The starting design is an 84-residue minibinder that sits against the strands and loops of its target, an archaeal protein with an elongation factor Tu-type domain. Every structure and binding outcome described here comes from prediction, and none from experiment.

Target sequence: MVYPGRLLYLKDHTFRAKGPAIVGMRVVAGRVHIGQRIMKLDGTPVGQIKSLRTRDSEDVKQGVEGDELAVAVRGPTVGRHIEELDEFYVDVPESHAKRLKNIELDSKEQEILDELIKLHRKENHFWGR

Starting binder sequence: MTFEEMMSDDFDFDNLTLEDVKKLSKEEKIKLIKKALKEKQSNGNTANIFYYALYGFDFEKDFSKKELTKIKNMFEFFGGYILQ

Computed backbone of the complex, before any changes:
Amino acid sequence: MVYPGRLLYLKDHTFRAKGPAIVGMRVVAGRVHIGQRIMKLDGTPVGQIKSLRTRDSEDVKQGVEGDELAVAVRGPTVGRHIEELDEFYVDVPESHAKRLKNIELDSKEQEILDELIKLHRKENHFWGR
Amino acid sequence: MTFEEMMSDDFDFDNLTLEDVKKLSKEEKIKLIKKALKEKQSNGNTANIFYYALYGFDFEKDFSKKELTKIKNMFEFFGGYILQ
């Protein structure tokens, strides 16, 4: 199950510009997991998370609210597609969004899910129904 | 490879090795690290190489405060990692 998540690209945390981009992010709400796709807050696709690394130089599979992680993302280039202080949503797949409607989410997770549905419905009115 | 090759505008930091950097003077190491920070190539293997290249040196005065912040962040996430 892919849960909602929101990420902040931290200032002075650019470690690789592309191939993949590797940047420091804080999980500001929800969760993030390797293999998930992320998008900008306006719905623009960004890329796929390939790895997560803690400030103690440990690889982890998941991050939770409050974590600060080096995030490797396949797809974007820093300075072209993403910049410091950008925020991102975990792009929850449509099938998971349908199932999450029947699960009790915290208020921050629910807010993210509501925004994801709104954004996807700009292109598909029935998305997530 | 040579220091001049490392400092070229089209140098790919993915080609950097610890053996090449160990040969550099302290001043050359500092210049190379500044280039990598400016070009946003201060991650993974590059960060690990720079960590070992600077180990044991007093280098705080050779970098700006902003550069030192970037180096600190780089070393926290990637420094000290030993690849087998």

The binder's fifth helix lies across the target, with N73, M74, F77 and F78 gathered around target F15 and E76 forming a salt bridge with target R55. A binder loop contributes backbone hydrogen bonds, from K40 to target A17 and from S42 and N43 to target F15. Elsewhere, binder D14 pairs with target R16, and binder Y81 rests against target R53.

Each candidate is compared with the baseline, the leading design at that point, beginning with the starting sequence. Substitutions always refer to the binder.

What does F77M, in the fifth helix, do to binding? It is predicted to weaken binding greatly. The phenylalanine nestles among target H13, F15, T54, R55, E68, L69 and A70, whereas the methionine candidate cannot be placed reliably on the target. Methionine is hydrophobic too, but its flexible chain probably cannot fill this pocket as a flat, rigid ring does.

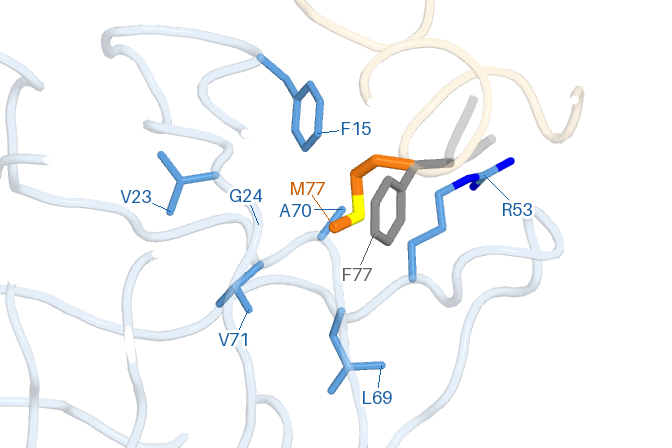
F77M is overlaid on the baseline pose near target F15, R53, L69 and A70, with the old side chain gray, the new one orange and target residues blue. Only one of the repeated predictions is pictured each time, with dashes for its possible hydrogen bonds; a bond that most other predictions lack is treated as absent in the text.

How does its neighbor respond to E76R? The predicted effect is strongly negative. E76 forms a salt bridge with target R55 and a backbone hydrogen bond with target S57, and with arginine no dependable complex emerges. The charge reversal likely replaces attraction to R55 with repulsion.

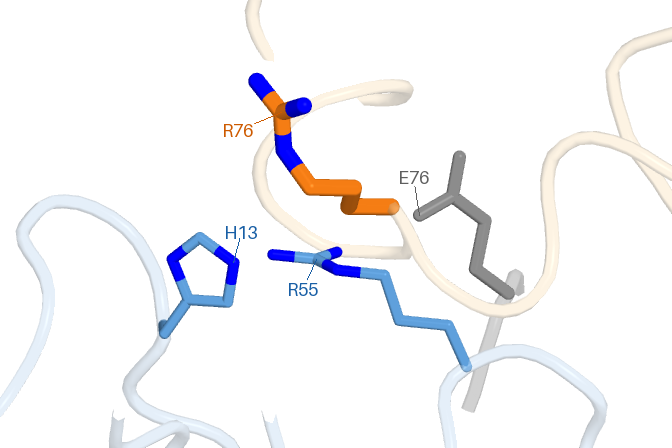
E76R is overlaid on the baseline pose beside target H13 and R55.

What happens with F77L? This candidate is a much poorer predicted binder, and its position on the target is uncertain. Leucine keeps the greasy character of phenylalanine but is shorter and branched, which suggests that the pocket beside target F15 needs a particular shape as well as hydrophobicity.

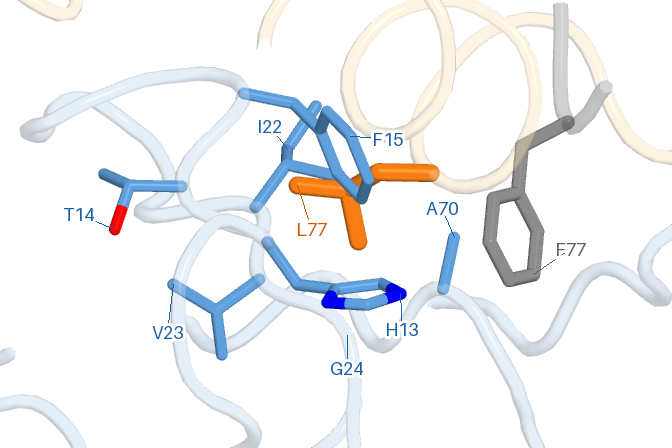
F77L is overlaid on the baseline pose near target H13, F15, I22 and A70.

How does the loop substitution S42K fare? It is predicted to be highly deleterious. S42 makes a backbone hydrogen bond with target F15, which lysine could in principle keep, yet no convincing binding mode is found. A long, charged side chain may be a poor neighbor for the F15 ring.

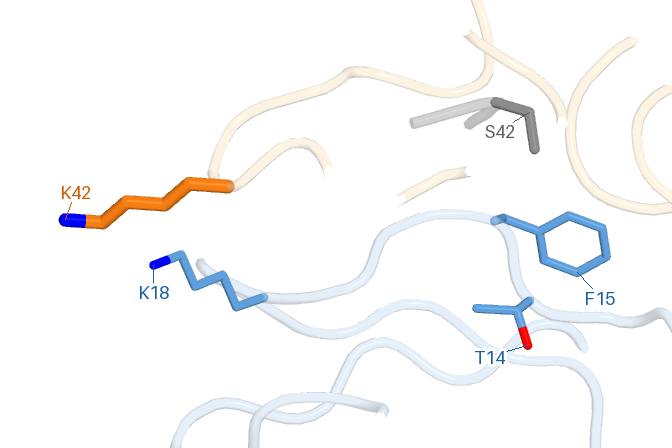
S42K is overlaid on the baseline pose beside target T14, F15 and K18.

What follows when M74A and F78Y are combined in the fifth helix? The candidate is predicted to bind far more weakly, with no trustworthy placement. In the baseline, both residues lean on target F15, and F78 also meets target R53. Alanine removes nonpolar bulk and tyrosine adds a hydroxyl that may be hard to accommodate, so either or both could be responsible.

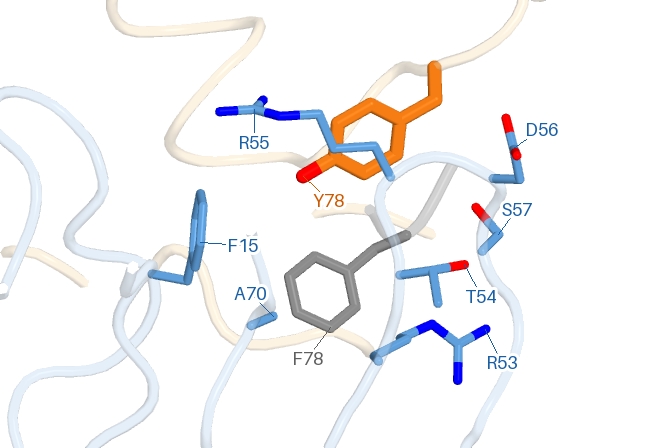
F78Y is overlaid on the baseline pose near target F15, R53, S57 and A70.

What is the effect of G44P, in the fourth helix? It is predicted to strengthen binding. Glycine has no consistent contact with the target, while proline rests against target I22, although the backbone hydrogen bond from binder G79 to target S57 is lost. Proline offers a small nonpolar surface and restricts the backbone, and either property could help. G44P enters the baseline.

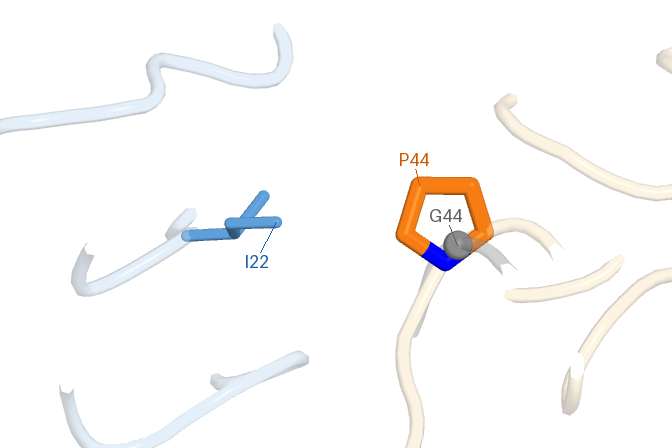
G44P is shown beside target I22.

On this baseline, how does F77W perform? It is a far poorer predicted binder. F77 occupies its pocket and here makes backbone hydrogen bonds with target R53 and S57, but the tryptophan candidate has no well-defined binding mode. Its double ring is probably too bulky, so aromatic character alone seems insufficient.

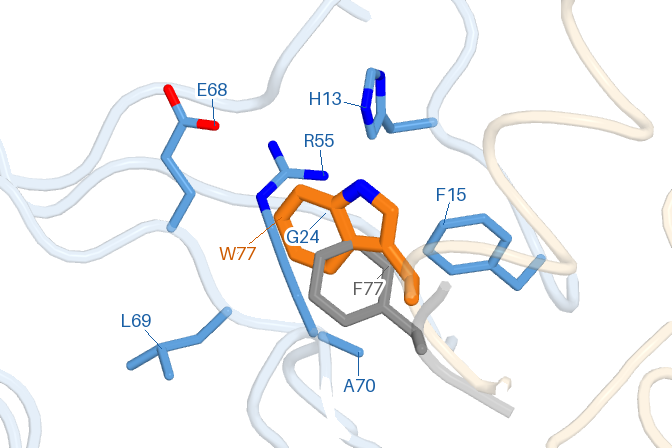
F77W is shown close to target H13, F15, R55 and A70.

What does S42I do in the loop? The predicted effect is positive. Isoleucine keeps the backbone hydrogen bond with target F15 and adds side-chain contact with it, while binder F78 gains a backbone hydrogen bond to target S57. Binder N43 and P44 lose their contacts with target R16 and I22, respectively, and F77 loses its bond to target R53. Given the lysine result, a nonpolar side chain seems to suit this spot beside F15. S42I is carried forward.

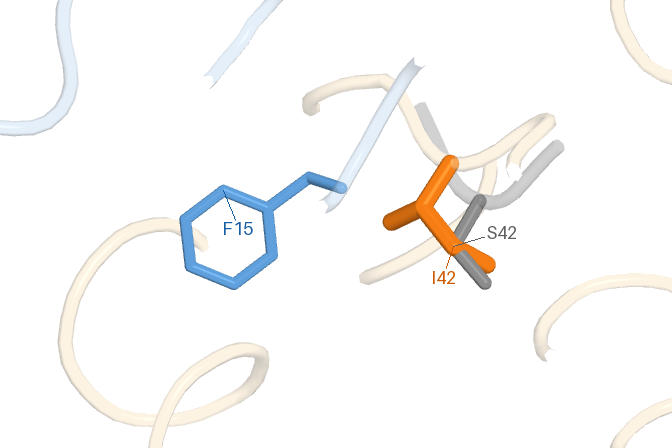
S42I is shown beside target F15.

How do I42L in the loop and E76H in the fifth helix fare together? The pair is predicted to weaken binding sharply. Leucine preserves both interactions with target F15. Histidine keeps the backbone bond to target S57 but gives up the salt bridge with target R55. Binder N73 also loses a hydrogen bond to target H13, while F77 regains its bond to target R53. The missing salt bridge is the likelier cause, in line with E76R, but neither substitution is tested alone.

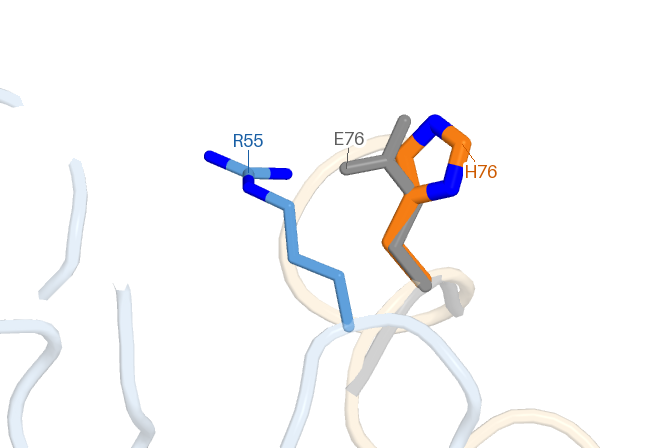
E76H is shown beside target R55.

What about the loop substitution K40F paired with F77M? This is predicted to be severely deleterious, and the binder finds no reliable position. K40 normally lies against target T14 and A17, sharing a backbone hydrogen bond with the latter, while F77 fills its pocket. F77M was already very damaging on an earlier baseline, so little can be concluded about K40F.

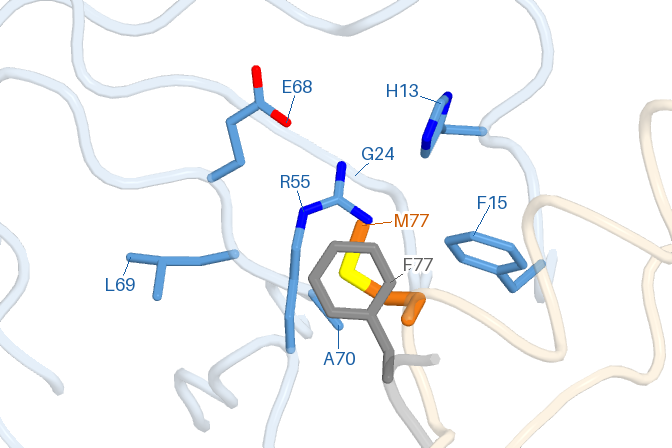
F77M is shown close to target H13, F15, R55 and A70.

What comes of N43D in the loop with K70R in the fifth helix? The candidate is a better predicted binder. Aspartate, like the asparagine before it, only grazes target R16 and I22. Lysine brushes target D12, and arginine extends that light contact to target T14 and F15. Charge complementarity is plausible, with aspartate near R16 and arginine near D12, but no new salt bridge appears and the credit cannot be divided. Both substitutions join the baseline.

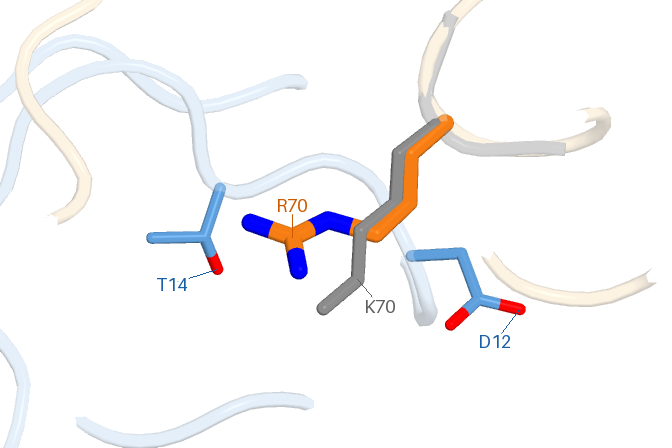
K70R is shown beside target D12 and T14.

How does Y52K, in the fourth helix, affect binding? It is predicted to be beneficial. Neither tyrosine nor lysine makes lasting contact with the target, though binder P44 settles against target I22 again. The contacts offer no direct explanation, and the effect may act through the binder's own structure. Y52K is kept.

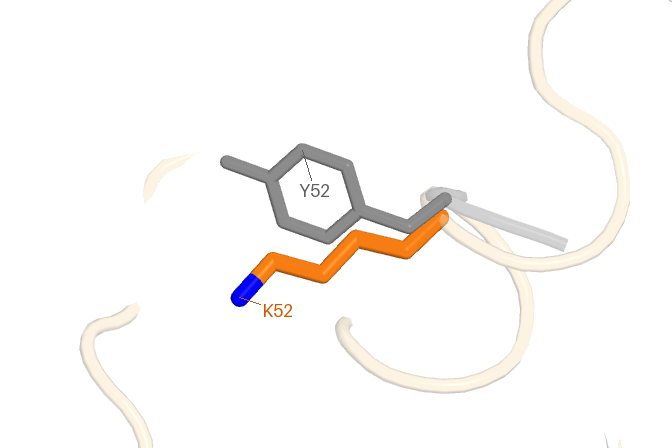
Y52K is shown with no target residue close enough to draw.

With these substitutions in place, what does F77W do? Again the candidate is predicted to bind much more weakly. The pocket contacts and backbone bonds of F77 give way to an uncertain placement. Seeing this on two baselines supports the inference that the pocket has too little room for tryptophan.

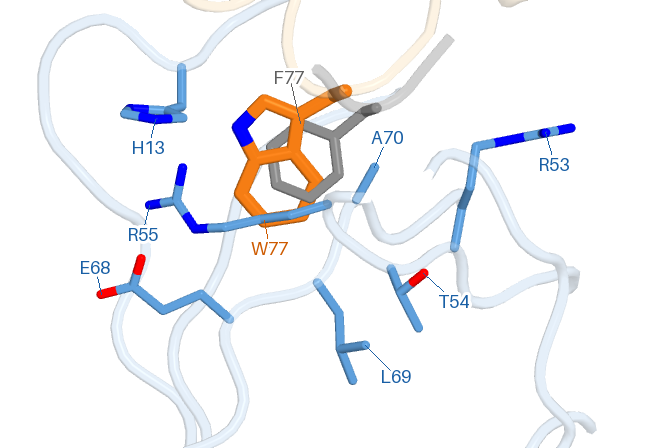
F77W is shown close to target H13, R53, R55 and A70.

What is the outcome of K40R in the loop? It is predicted to weaken binding. Arginine retains the contacts with target T14 and A17, including the backbone hydrogen bond, but binder P44 slips away from target I22. The broader tip of arginine may nudge the loop, although these contacts do not establish a cause.

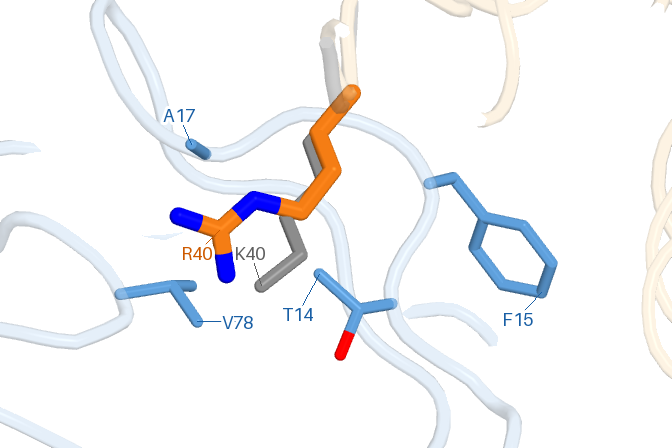
K40R is shown near target T14, F15, A17 and V78.

How does P44G in the fourth helix fare alongside F77Y? The predicted effect is negative. Glycine only skims target I22, where proline made firmer contact. Tyrosine keeps the pocket contacts of phenylalanine and adds a hydrogen bond with target R55, while binder Y81 loses contact with target R53. The pocket appears able to hold this similar ring. Because P44G reverses an earlier gain, the decline cannot be assigned to tyrosine.

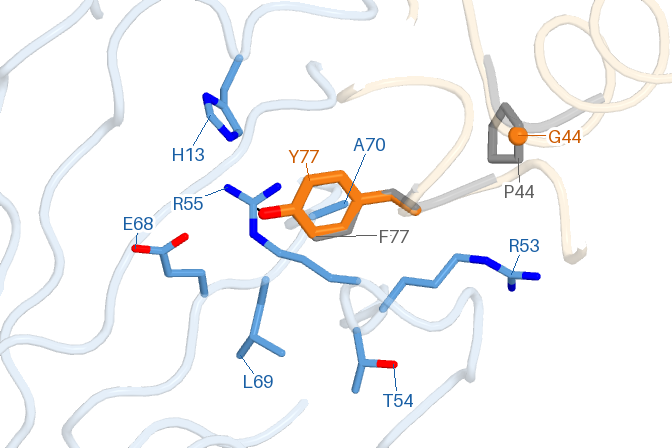
F77Y and P44G are shown with target residues including H13, R53, R55 and A70.

What does F75S do in the fifth helix? It yields a much poorer predicted binder. Both side chains have only marginal contact with target S57, but the surrounding interface shifts. Binder P44, R70 and G80 lose their interactions with target I22, D12 and S57, respectively, while binder E76 gains packing against target R55 and binder F78 against target I22. F75 may brace the binding helix within the binder, a role that small, polar serine would fill poorly.

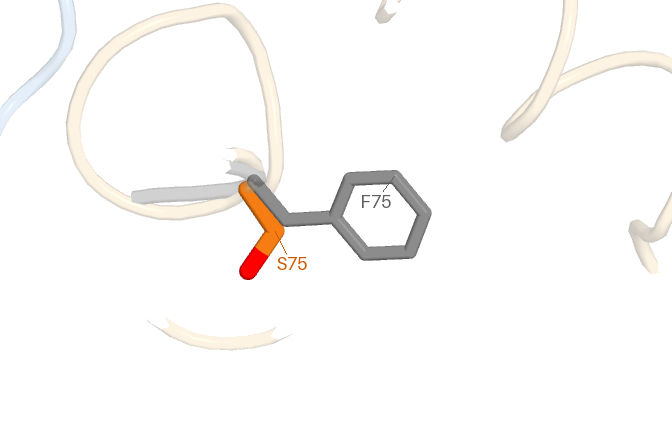
F75S is shown with no target residue near enough to draw.

What happens when N45D in the fourth helix accompanies F77Q? The pair is predicted to be strongly deleterious, leaving no credible model of the complex. N45 has no regular target contact in the baseline, whereas F77 is surrounded by target residues. Exchanging its ring for a polar amide is the probable cause, though a contribution from N45D cannot be excluded.

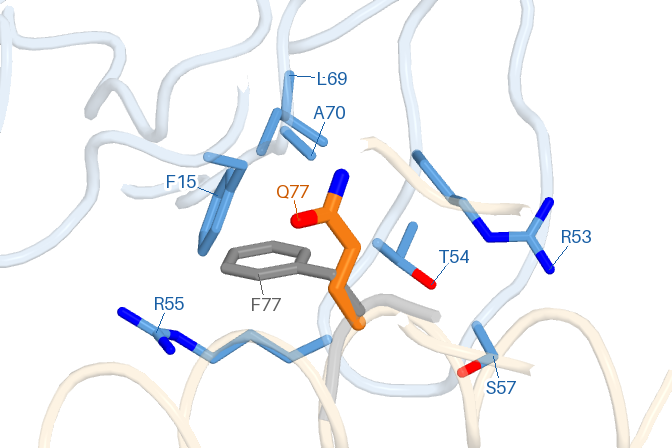
F77Q is overlaid on the baseline pose near target F15, R53, R55 and A70.

How does K66Y, in the fifth helix, compare? This candidate is predicted to bind more weakly. K66 forms a salt bridge with target D12, whereas tyrosine merely rests against that residue, and binder P44 loses contact with target I22. A neutral ring apparently cannot make up for the lost charge pair.

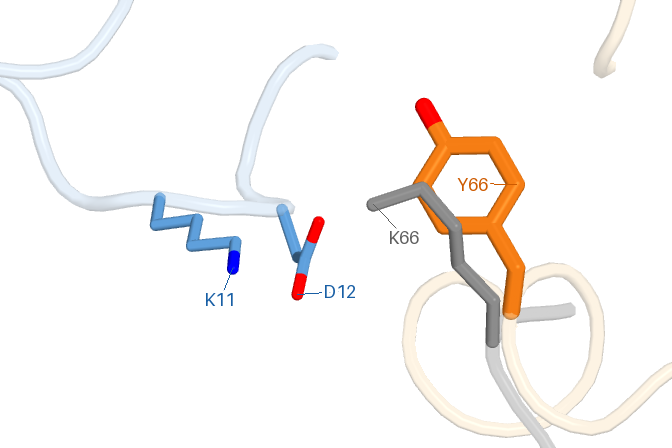
K66Y is shown beside target K11 and D12.

What is the effect of F77K? It is predicted to weaken binding drastically, and the bound arrangement becomes uncertain. Lysine lacks the ring that fits between target F15, L69 and A70, and it would bring a positive charge close to target R55. Both features likely count against it.

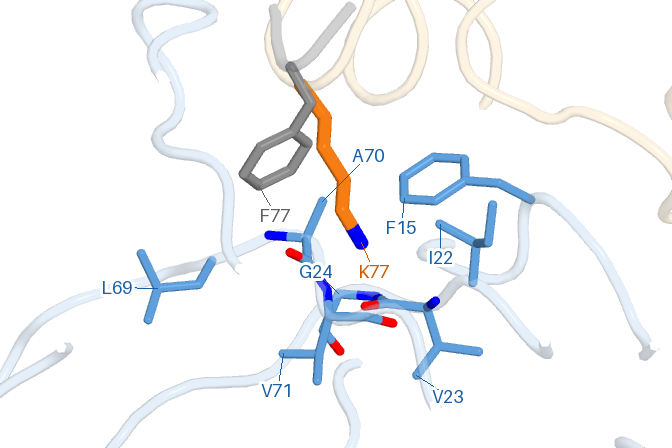
F77K is overlaid on the baseline pose near target F15, I22, L69 and A70.

The best design overall carries S42I, N43D, G44P, Y52K and K70R. It is predicted to bind far more tightly than the starting design, and its interface is modelled with confidence.

Final binder sequence: MTFEEMMSDDFDFDNLTLEDVKKLSKEEKIKLIKKALKEKQIDPNTANIFYKALYGFDFEKDFSKKELTRIKNMFEFFGGYILQ

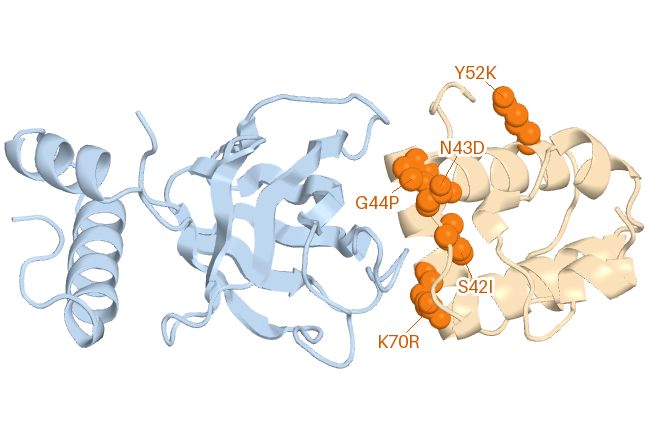
The final complex is shown with the target pale blue, the binder pale orange and the side chains that differ from the start as orange spheres.

For this target, the predictions favor phenylalanine at binder position 77, in the pocket lined by target H13, F15, T54, R55, E68, L69 and A70. Aliphatic, charged or larger replacements are best avoided, and the only glutamine candidate also fares badly. Tyrosine preserves the pose but has no demonstrated advantage. Binder M74 and F78 supply further nonpolar cover for target F15, and F75 is worth keeping for its likely structural role.

Around this core, the predictions favor complementary charges: an acid at binder position 76 facing target R55, and a base at 66 facing target D12. Binder D43 and R70 are supported as a pair. The favored design also keeps the salt bridge from binder D14 to target R16, the hydrogen bonds from binder N73 to target D12 and H13, and backbone bonds from binder residues 76 to 80 to target S57.

Where the binder's loop runs along target F15 to A17, the predictions prefer lysine to arginine at binder position 40 and isoleucine to serine or lysine at 42, with backbone hydrogen bonds maintained at both. They also favor proline at 44, near target I22, and lysine at 52, away from the interface. The side-chain contacts of I42 and P44 vary between models, so the reasons for those preferences are less certain than the case for a well-fitted ring flanked by matching charges.